Substitutions in a minibinder against lectin BRA-3

The target was lectin BRA-3 from Megabalanus rosa.

Target sequence: TCPGNLDWQEYDGHCYWASTYQVRWNDAQLACQTVHPGAYLATIQSQLENAFISETVSNNRLWIGLNDIDLEGHYVWSNGEATDFTYWSSNNPNNWENQDCGVVNYDTVTGQWDDDDCNKNKNFLCKMPIIGCPPCGI

Starting binder sequence: QHLSPNARNREQQAEFARYLRANMTALGWVITPADDALYQRLLRRVLNAPDDDDDEPYDALLEIMLLVFRKRKEHEEREARRHRHHQ

Computed backbone of the complex, before any changes:
Amino acid sequence: TCPGNLDWQEYDGHCYWASTYQVRWNDAQLACQTVHPGAYLATIQSQLENAFISETVSNNRLWIGLNDIDLEGHYVWSNGEATDFTYWSSNNPNNWENQDCGVVNYDTVTGQWDDDDCNKNKNFLCKMPIIGCPPCGI
Amino acid sequence: QHLSPNARNREQQAEFARYLRANMTALGWVITPADDALYQRLLRRVLNAPDDDDDEPYDALLEIMLLVFRKRKEHEEREARRHRHHQ
């Protein structure tokens, strides 16, 4: 099961933890790994996963792993997973002149995503596989 | 008190730093007095950064996160050595 030292929530073989602290996106990327070595900024691969996040884990706007830092307008997950599923709110992404990062729960009713400047401070969402939990030594 | 947006952000960063520090202790990692002194100095850098230095609190928080990585590696090496001595 998920580690007991934080309020991790389990869904479909993964554990999710939403921070109550705000940091820049790059710091959030590192922060997930510092919280737990197997954790990464969350990927979202289905509408059901998105609904679990927004209804059970947190309804705050949260950094997720989606970004176009390496190539403007071309969004990828920071952990290298395929980007076959997206859940952008209407007219988004629409502010892609800057390097932008993905935010879940931009629309608090639907849980849909928006992009925002990666240098802004937001809460963040960490995800980790249950099987891939590194030996915590803890 | 009404804090400026940068001051509020620095307080949130400090709360995260305190969480990280407390978590290392909760996990049973060996934290030396030198490690704690470094952490305290870095935490003060977060809290006392001038409002017009947007990068200083992030730089200090990054160094705290690097301390966490170093202590994790040390803990893992200590556990590995303990297992070898019992083989």

All structures and binding outcomes here were predicted by computation, and none was measured.

The first candidate, Asn23→Val, was predicted to bind more weakly than the starting design, the initial reference. In the binder's first helix, Asn23 had hydrogen-bonded to the target's Asn5. Valine cannot make that bond, a plausible cause, although this candidate could not be placed reliably on the target.

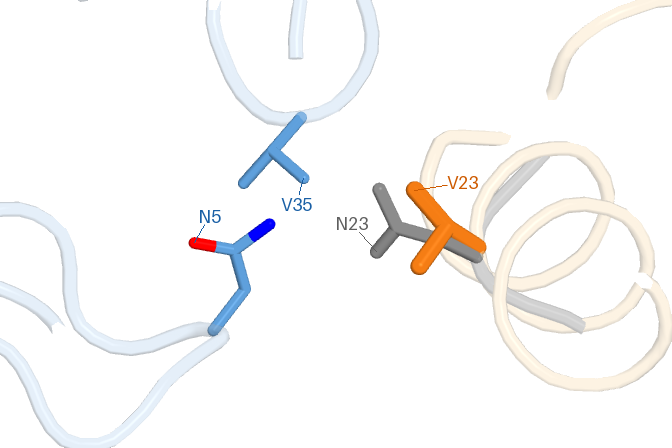
Asn23→Val laid onto the earlier pose, with the old side chain gray, the new one orange, and target Asn5 and Val35 blue. The close-ups each come from a single predicted structure, whose polar contacts are dashed; the text counts only contacts that most of the models share.

With Phe16→Val/Tyr19→Arg, predicted affinity fell. Both rings projected from the first helix, Phe16 against the target's Tyr21, Ala31 and Val35, and Tyr19 against its Leu6. No dependable pose emerged. Lost hydrophobic contact was a likely cause, but neither substitution could be singled out.

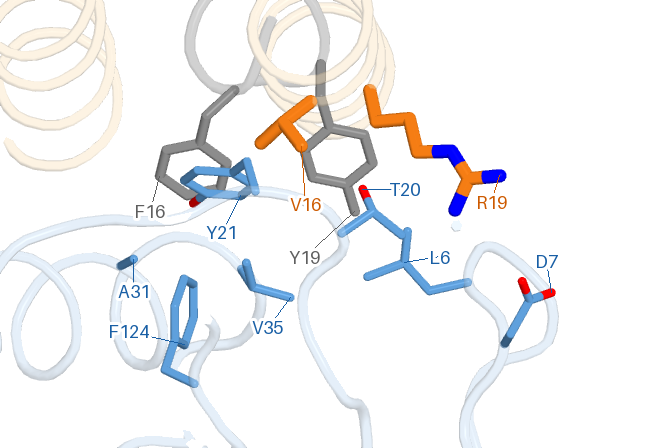
Phe16→Val/Tyr19→Arg near target Leu6, Tyr21, Ala31 and Val35.

Computed binding went down with Phe69→Ser. This third-helix phenylalanine had covered the target's helical Leu30, Gln33 and Thr34. Small, polar serine probably could not do the same, though its placement remained uncertain.

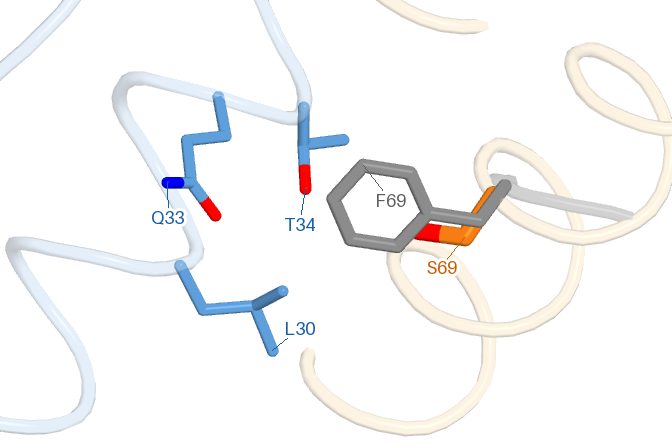
Phe69→Ser beside target Leu30, Gln33 and Thr34.

Asp54→Trp raised predicted affinity greatly, and this candidate became the reference. The binder's loop residue traded a backbone hydrogen bond to the target's Arg24 for contact with its Gln22 and Asn121. Farther away, binder Asn9 and Gln12 gained hydrogen bonds to the target's Gln22 backbone and Thr20, respectively. The benefit may therefore have come from a broader resettling of the binder more than from the indole ring itself.

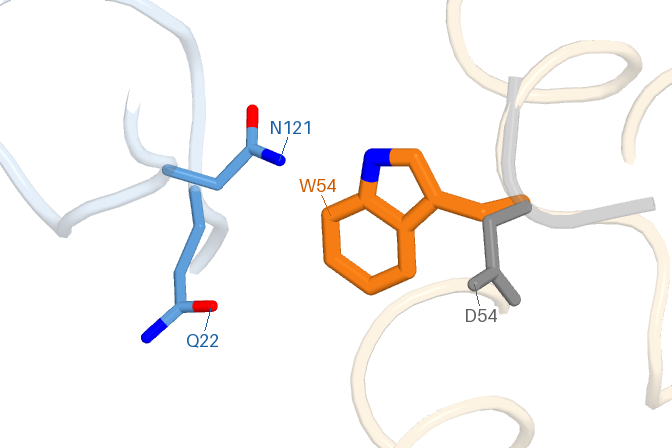
Asp54→Trp near target Gln22 and Asn121, with the old binder laid onto the new pose.

The modelled interface deteriorated sharply with Gln12→Leu/Phe69→Leu. In the first helix, Leu12 lay against the target's Thr20 and Tyr21 but lacked glutamine's hydrogen bond to Thr20, while Leu69 kept phenylalanine's partners. Binder Trp54 lost its contacts, and binder Tyr58 switched a hydrogen bond from the target's Arg24 backbone to its Asn121. That rearrangement may have mattered more than either local change.

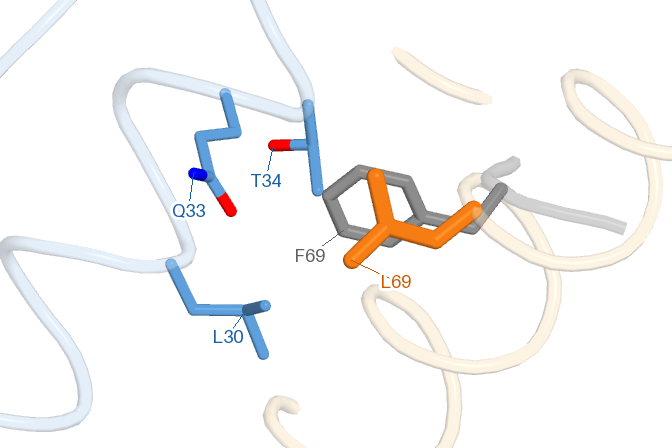
Phe69→Leu with target Leu30, Gln33 and Thr34.

Tyr58→Val/Leu62→Arg/Phe69→Leu, all in the third helix, was predicted to bind more tightly and became the reference. Val58 still met the target's Val23, Arg24 and Asp27, without tyrosine's hydrogen bonds, and Leu69 retained its neighbors. Arg62 added a salt bridge to target Asp27, despite lying near the like-charged Arg24. Binder Asp55 and Asp59 also paired with that target arginine, while binder Trp54 lost its contacts. Better charge pairing could explain the gain, but no substitution was isolated.

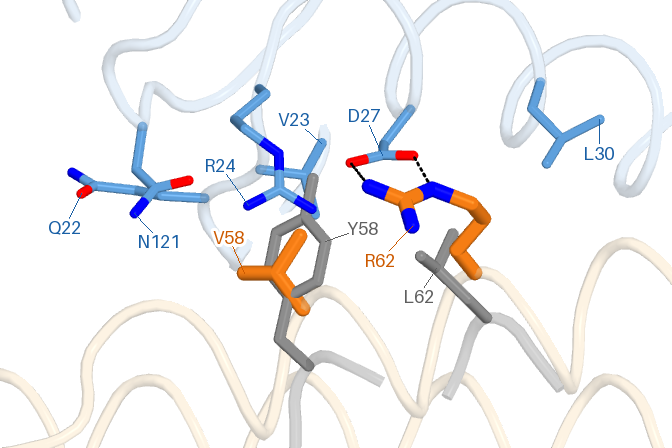
Tyr58→Val/Leu62→Arg among target Val23, Arg24 and Asp27.

Computed binding went up with Gln12→Leu/Gln13→Ile, and both were carried into the reference. These first-helix positions gave up hydrogen bonds to the target's Thr20 and Gln22 backbone but stayed against its Tyr21, and binder Trp54 regained target Asn121. Nonpolar side chains may suit the Tyr21 ring. Since Leu12 had also appeared in an unfavorable pair, any benefit from it probably depended on the surrounding sequence.

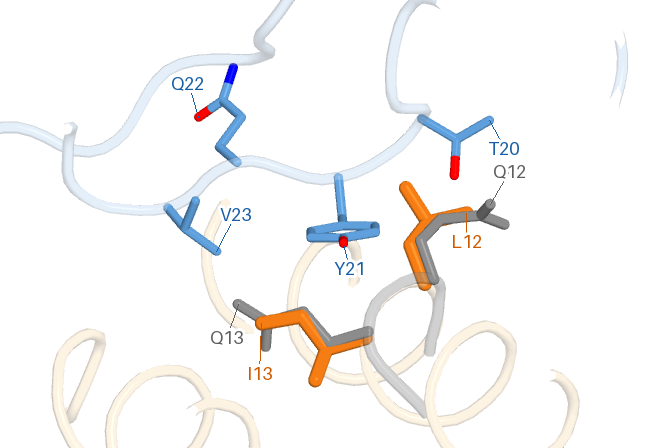
Gln12→Leu/Gln13→Ile beside target Thr20, Tyr21 and Gln22.

For Asn9→His/Leu20→Ser/Asp59→Trp, predicted affinity fell steeply. His9 preserved the first helix's hydrogen bond to the target's Gln22 backbone. However, Ser20 no longer reached target Thr34, and Trp59 forfeited the salt bridge to target Arg24 without finding a stable partner. Binder Leu12 and Val58 also lost contacts, so the damage may have been cumulative.

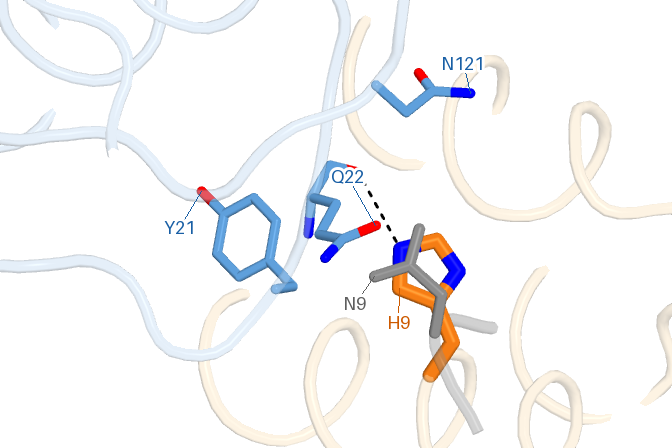
Asn9→His near target Tyr21, Gln22 and Asn121.

Arg62→Val left computed binding about level, and the reference kept arginine. Valine still touched the target's Asp27 but could not form the salt bridge, suggesting that this charge pair was dispensable and had not alone driven the earlier gain.

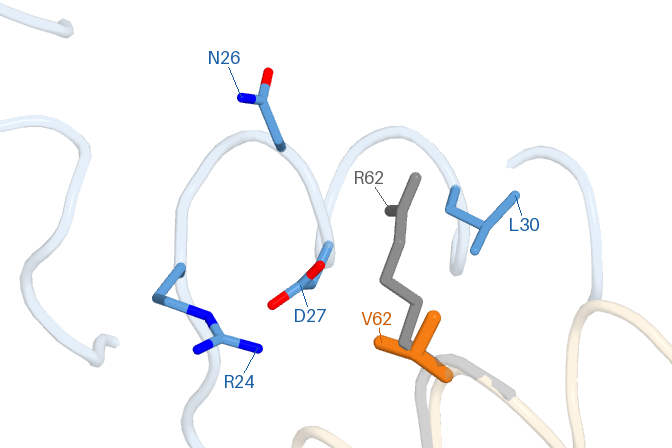
Arg62→Val with target Arg24, Asn26, Asp27 and Leu30.

Asp55→Gln/Met65→Gln was computed to be unfavorable. In the third helix, Gln55 replaced a salt bridge to the target's Arg24 with a hydrogen bond. Gln65 occupied methionine's place against the target's Leu30, Ala31 and Thr34, while binder Leu69 slipped off that leucine. Either weaker charge attraction or a polar amide on a largely nonpolar patch could have been responsible.

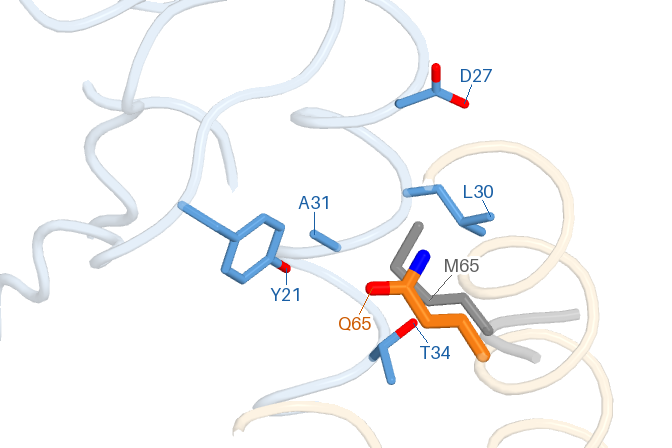
Met65→Gln beside target Leu30, Ala31 and Thr34.

Predicted affinity hardly moved with Asn9→Gly/Tyr19→Gln, so the reference stood. Gly9 lost the hydrogen bond to the target's Gln22 backbone, and Gln19 lost the one to its Asn5 and only grazed its Leu6. A new hydrogen bond from binder Trp54 to that same Gln22 backbone may have compensated.

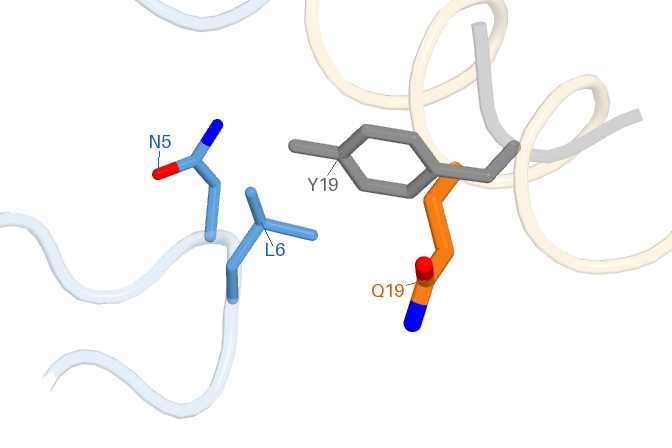
Tyr19→Gln near target Asn5 and Leu6.

Leu20→Ala/Leu61→Ala was computed to be roughly neutral and was not kept. The shorter side chains withdrew from the target's Thr34 and Tyr21, respectively, while binder Tyr19 picked up contact with target Ile138. Either the leucines contributed little or new contacts offset their loss.

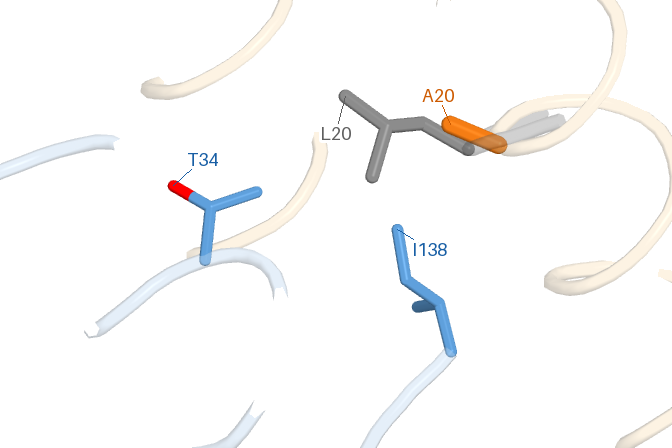
Leu20→Ala with target Thr34 and Ile138.

With Leu27→Asn/Trp54→Val, computed binding held steady and the reference was retained. In the first helix, Leu27 had only brushed the target's Ile138, and asparagine found no lasting partner. Val54 scarcely reached target Asn121, where tryptophan had rested, implying that the large ring was unnecessary in this background.

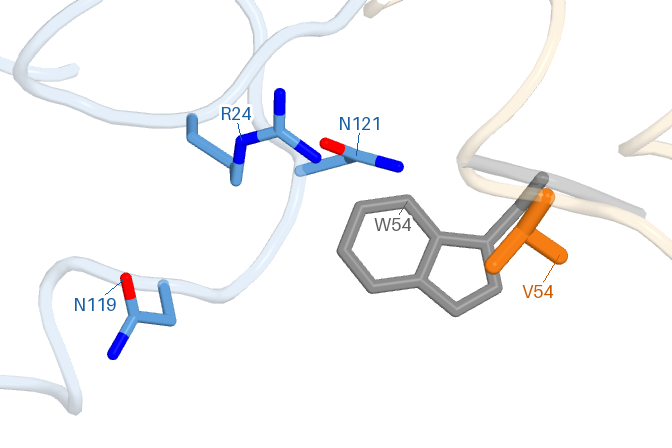
Trp54→Val near target Arg24, Asn119 and Asn121.

The candidate carrying Leu12→Gln/Leu69→Ala/Arg72→Pro was predicted to bind more weakly. Gln12 recovered its hydrogen bond to target Thr20, but Ala69 fell short of the target's Leu30 and Thr34. Pro72 lost arginine's hydrogen bonds to the backbone of target Gln33 and Thr34, along with contact at target Pro37. Proline may also have distorted the binder's third helix, though the individual costs were unresolved.

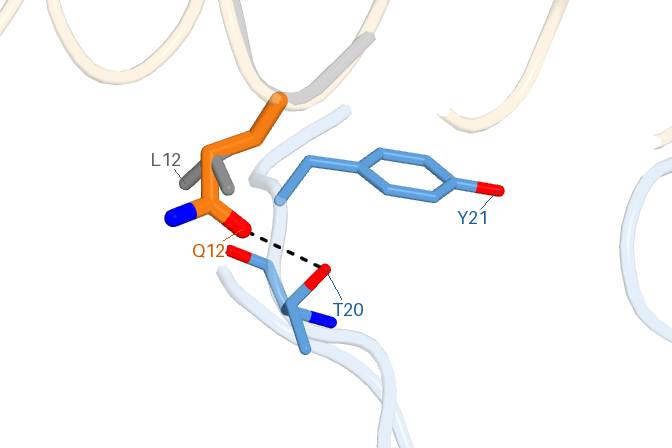
Leu12→Gln beside target Thr20 and Tyr21.

The modelled interface deteriorated with Asn9→Gly/Val58→Ser. Gly9 again let go of target Gln22, and Ser58 only skimmed the target's Val23 and Asp27, where valine had sat. The earlier neutral result with glycine pointed toward serine as the cause, but inconclusively, because binder Trp54 gained no compensating hydrogen bond here.

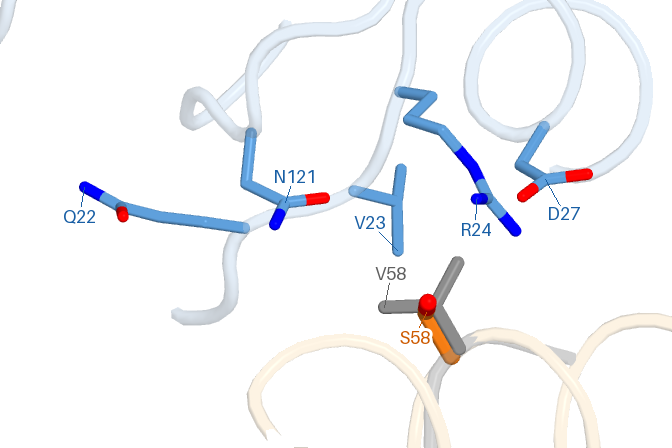
Val58→Ser among target Val23, Arg24, Asp27 and Asn121.

Trp54→Glu/His75→Lys left predicted affinity essentially unchanged and was not adopted. Glu54 made only marginal contact with tryptophan's partner, target Asn121, and third-helix position 75 had no consistent target contact in either form. With an acid tolerated at binder position 54, neither bulk nor charge removal readily explained the large gain from Asp54→Trp.

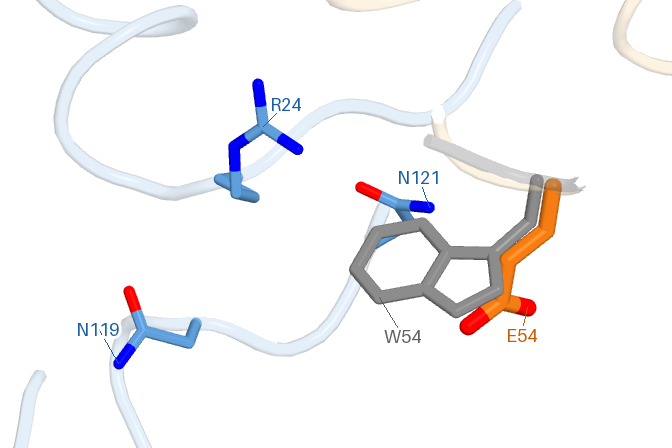
Trp54→Glu with target Arg24, Asn119 and Asn121.

The best design overall carried Gln12→Leu/Gln13→Ile/Asp54→Trp/Tyr58→Val/Leu62→Arg/Phe69→Leu. Its interface was confidently modelled, and it was predicted to bind far more tightly than the start.

Final binder sequence: QHLSPNARNRELIAEFARYLRANMTALGWVITPADDALYQRLLRRVLNAPDDDWDEPVDALREIMLLVLRKRKEHEEREARRHRHHQ

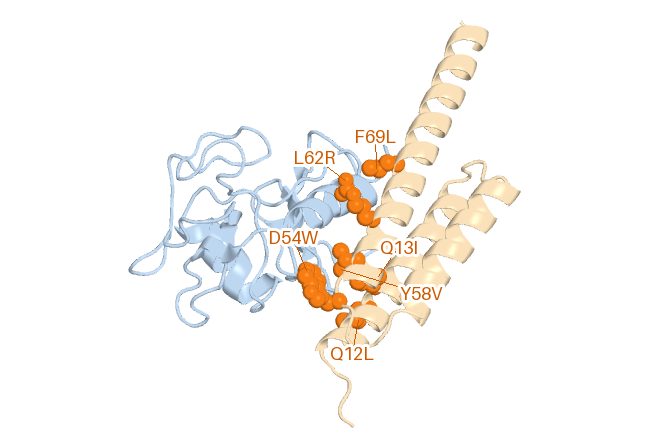
The whole final complex, with the target pale blue, the binder pale orange, and side chains that differ from the start as orange spheres.

The predictions favored a binder that covered two target patches with nonpolar side chains. Binder Leu12, Ile13 and Phe16 gathered around the target's Tyr21, while binder Met65, Leu66, Val68 and Leu69 lay along the target helix bearing Leu30 and Thr34. Polar contacts completed the site, with binder Asp55 and Asp59 facing target Arg24, and binder Arg72 reaching the backbone of target Gln33 and Thr34. Much of this evidence came from combined substitutions, and binder positions 66 and 68 were never varied.

Within the binder, the predictions also favored keeping Asn23 and Val58 and replacing Asp54 with tryptophan, although valine and glutamate were later tolerated there. Position 62 accepted arginine or valine, and positions 27, 61 and 75 appeared permissive. The changes to avoid were small side chains at 69 and, on the evidence of combinations, serine at 58, a smaller residue at 16, a polar one at 65, proline at 72, and removal of the acids facing the target's Arg24.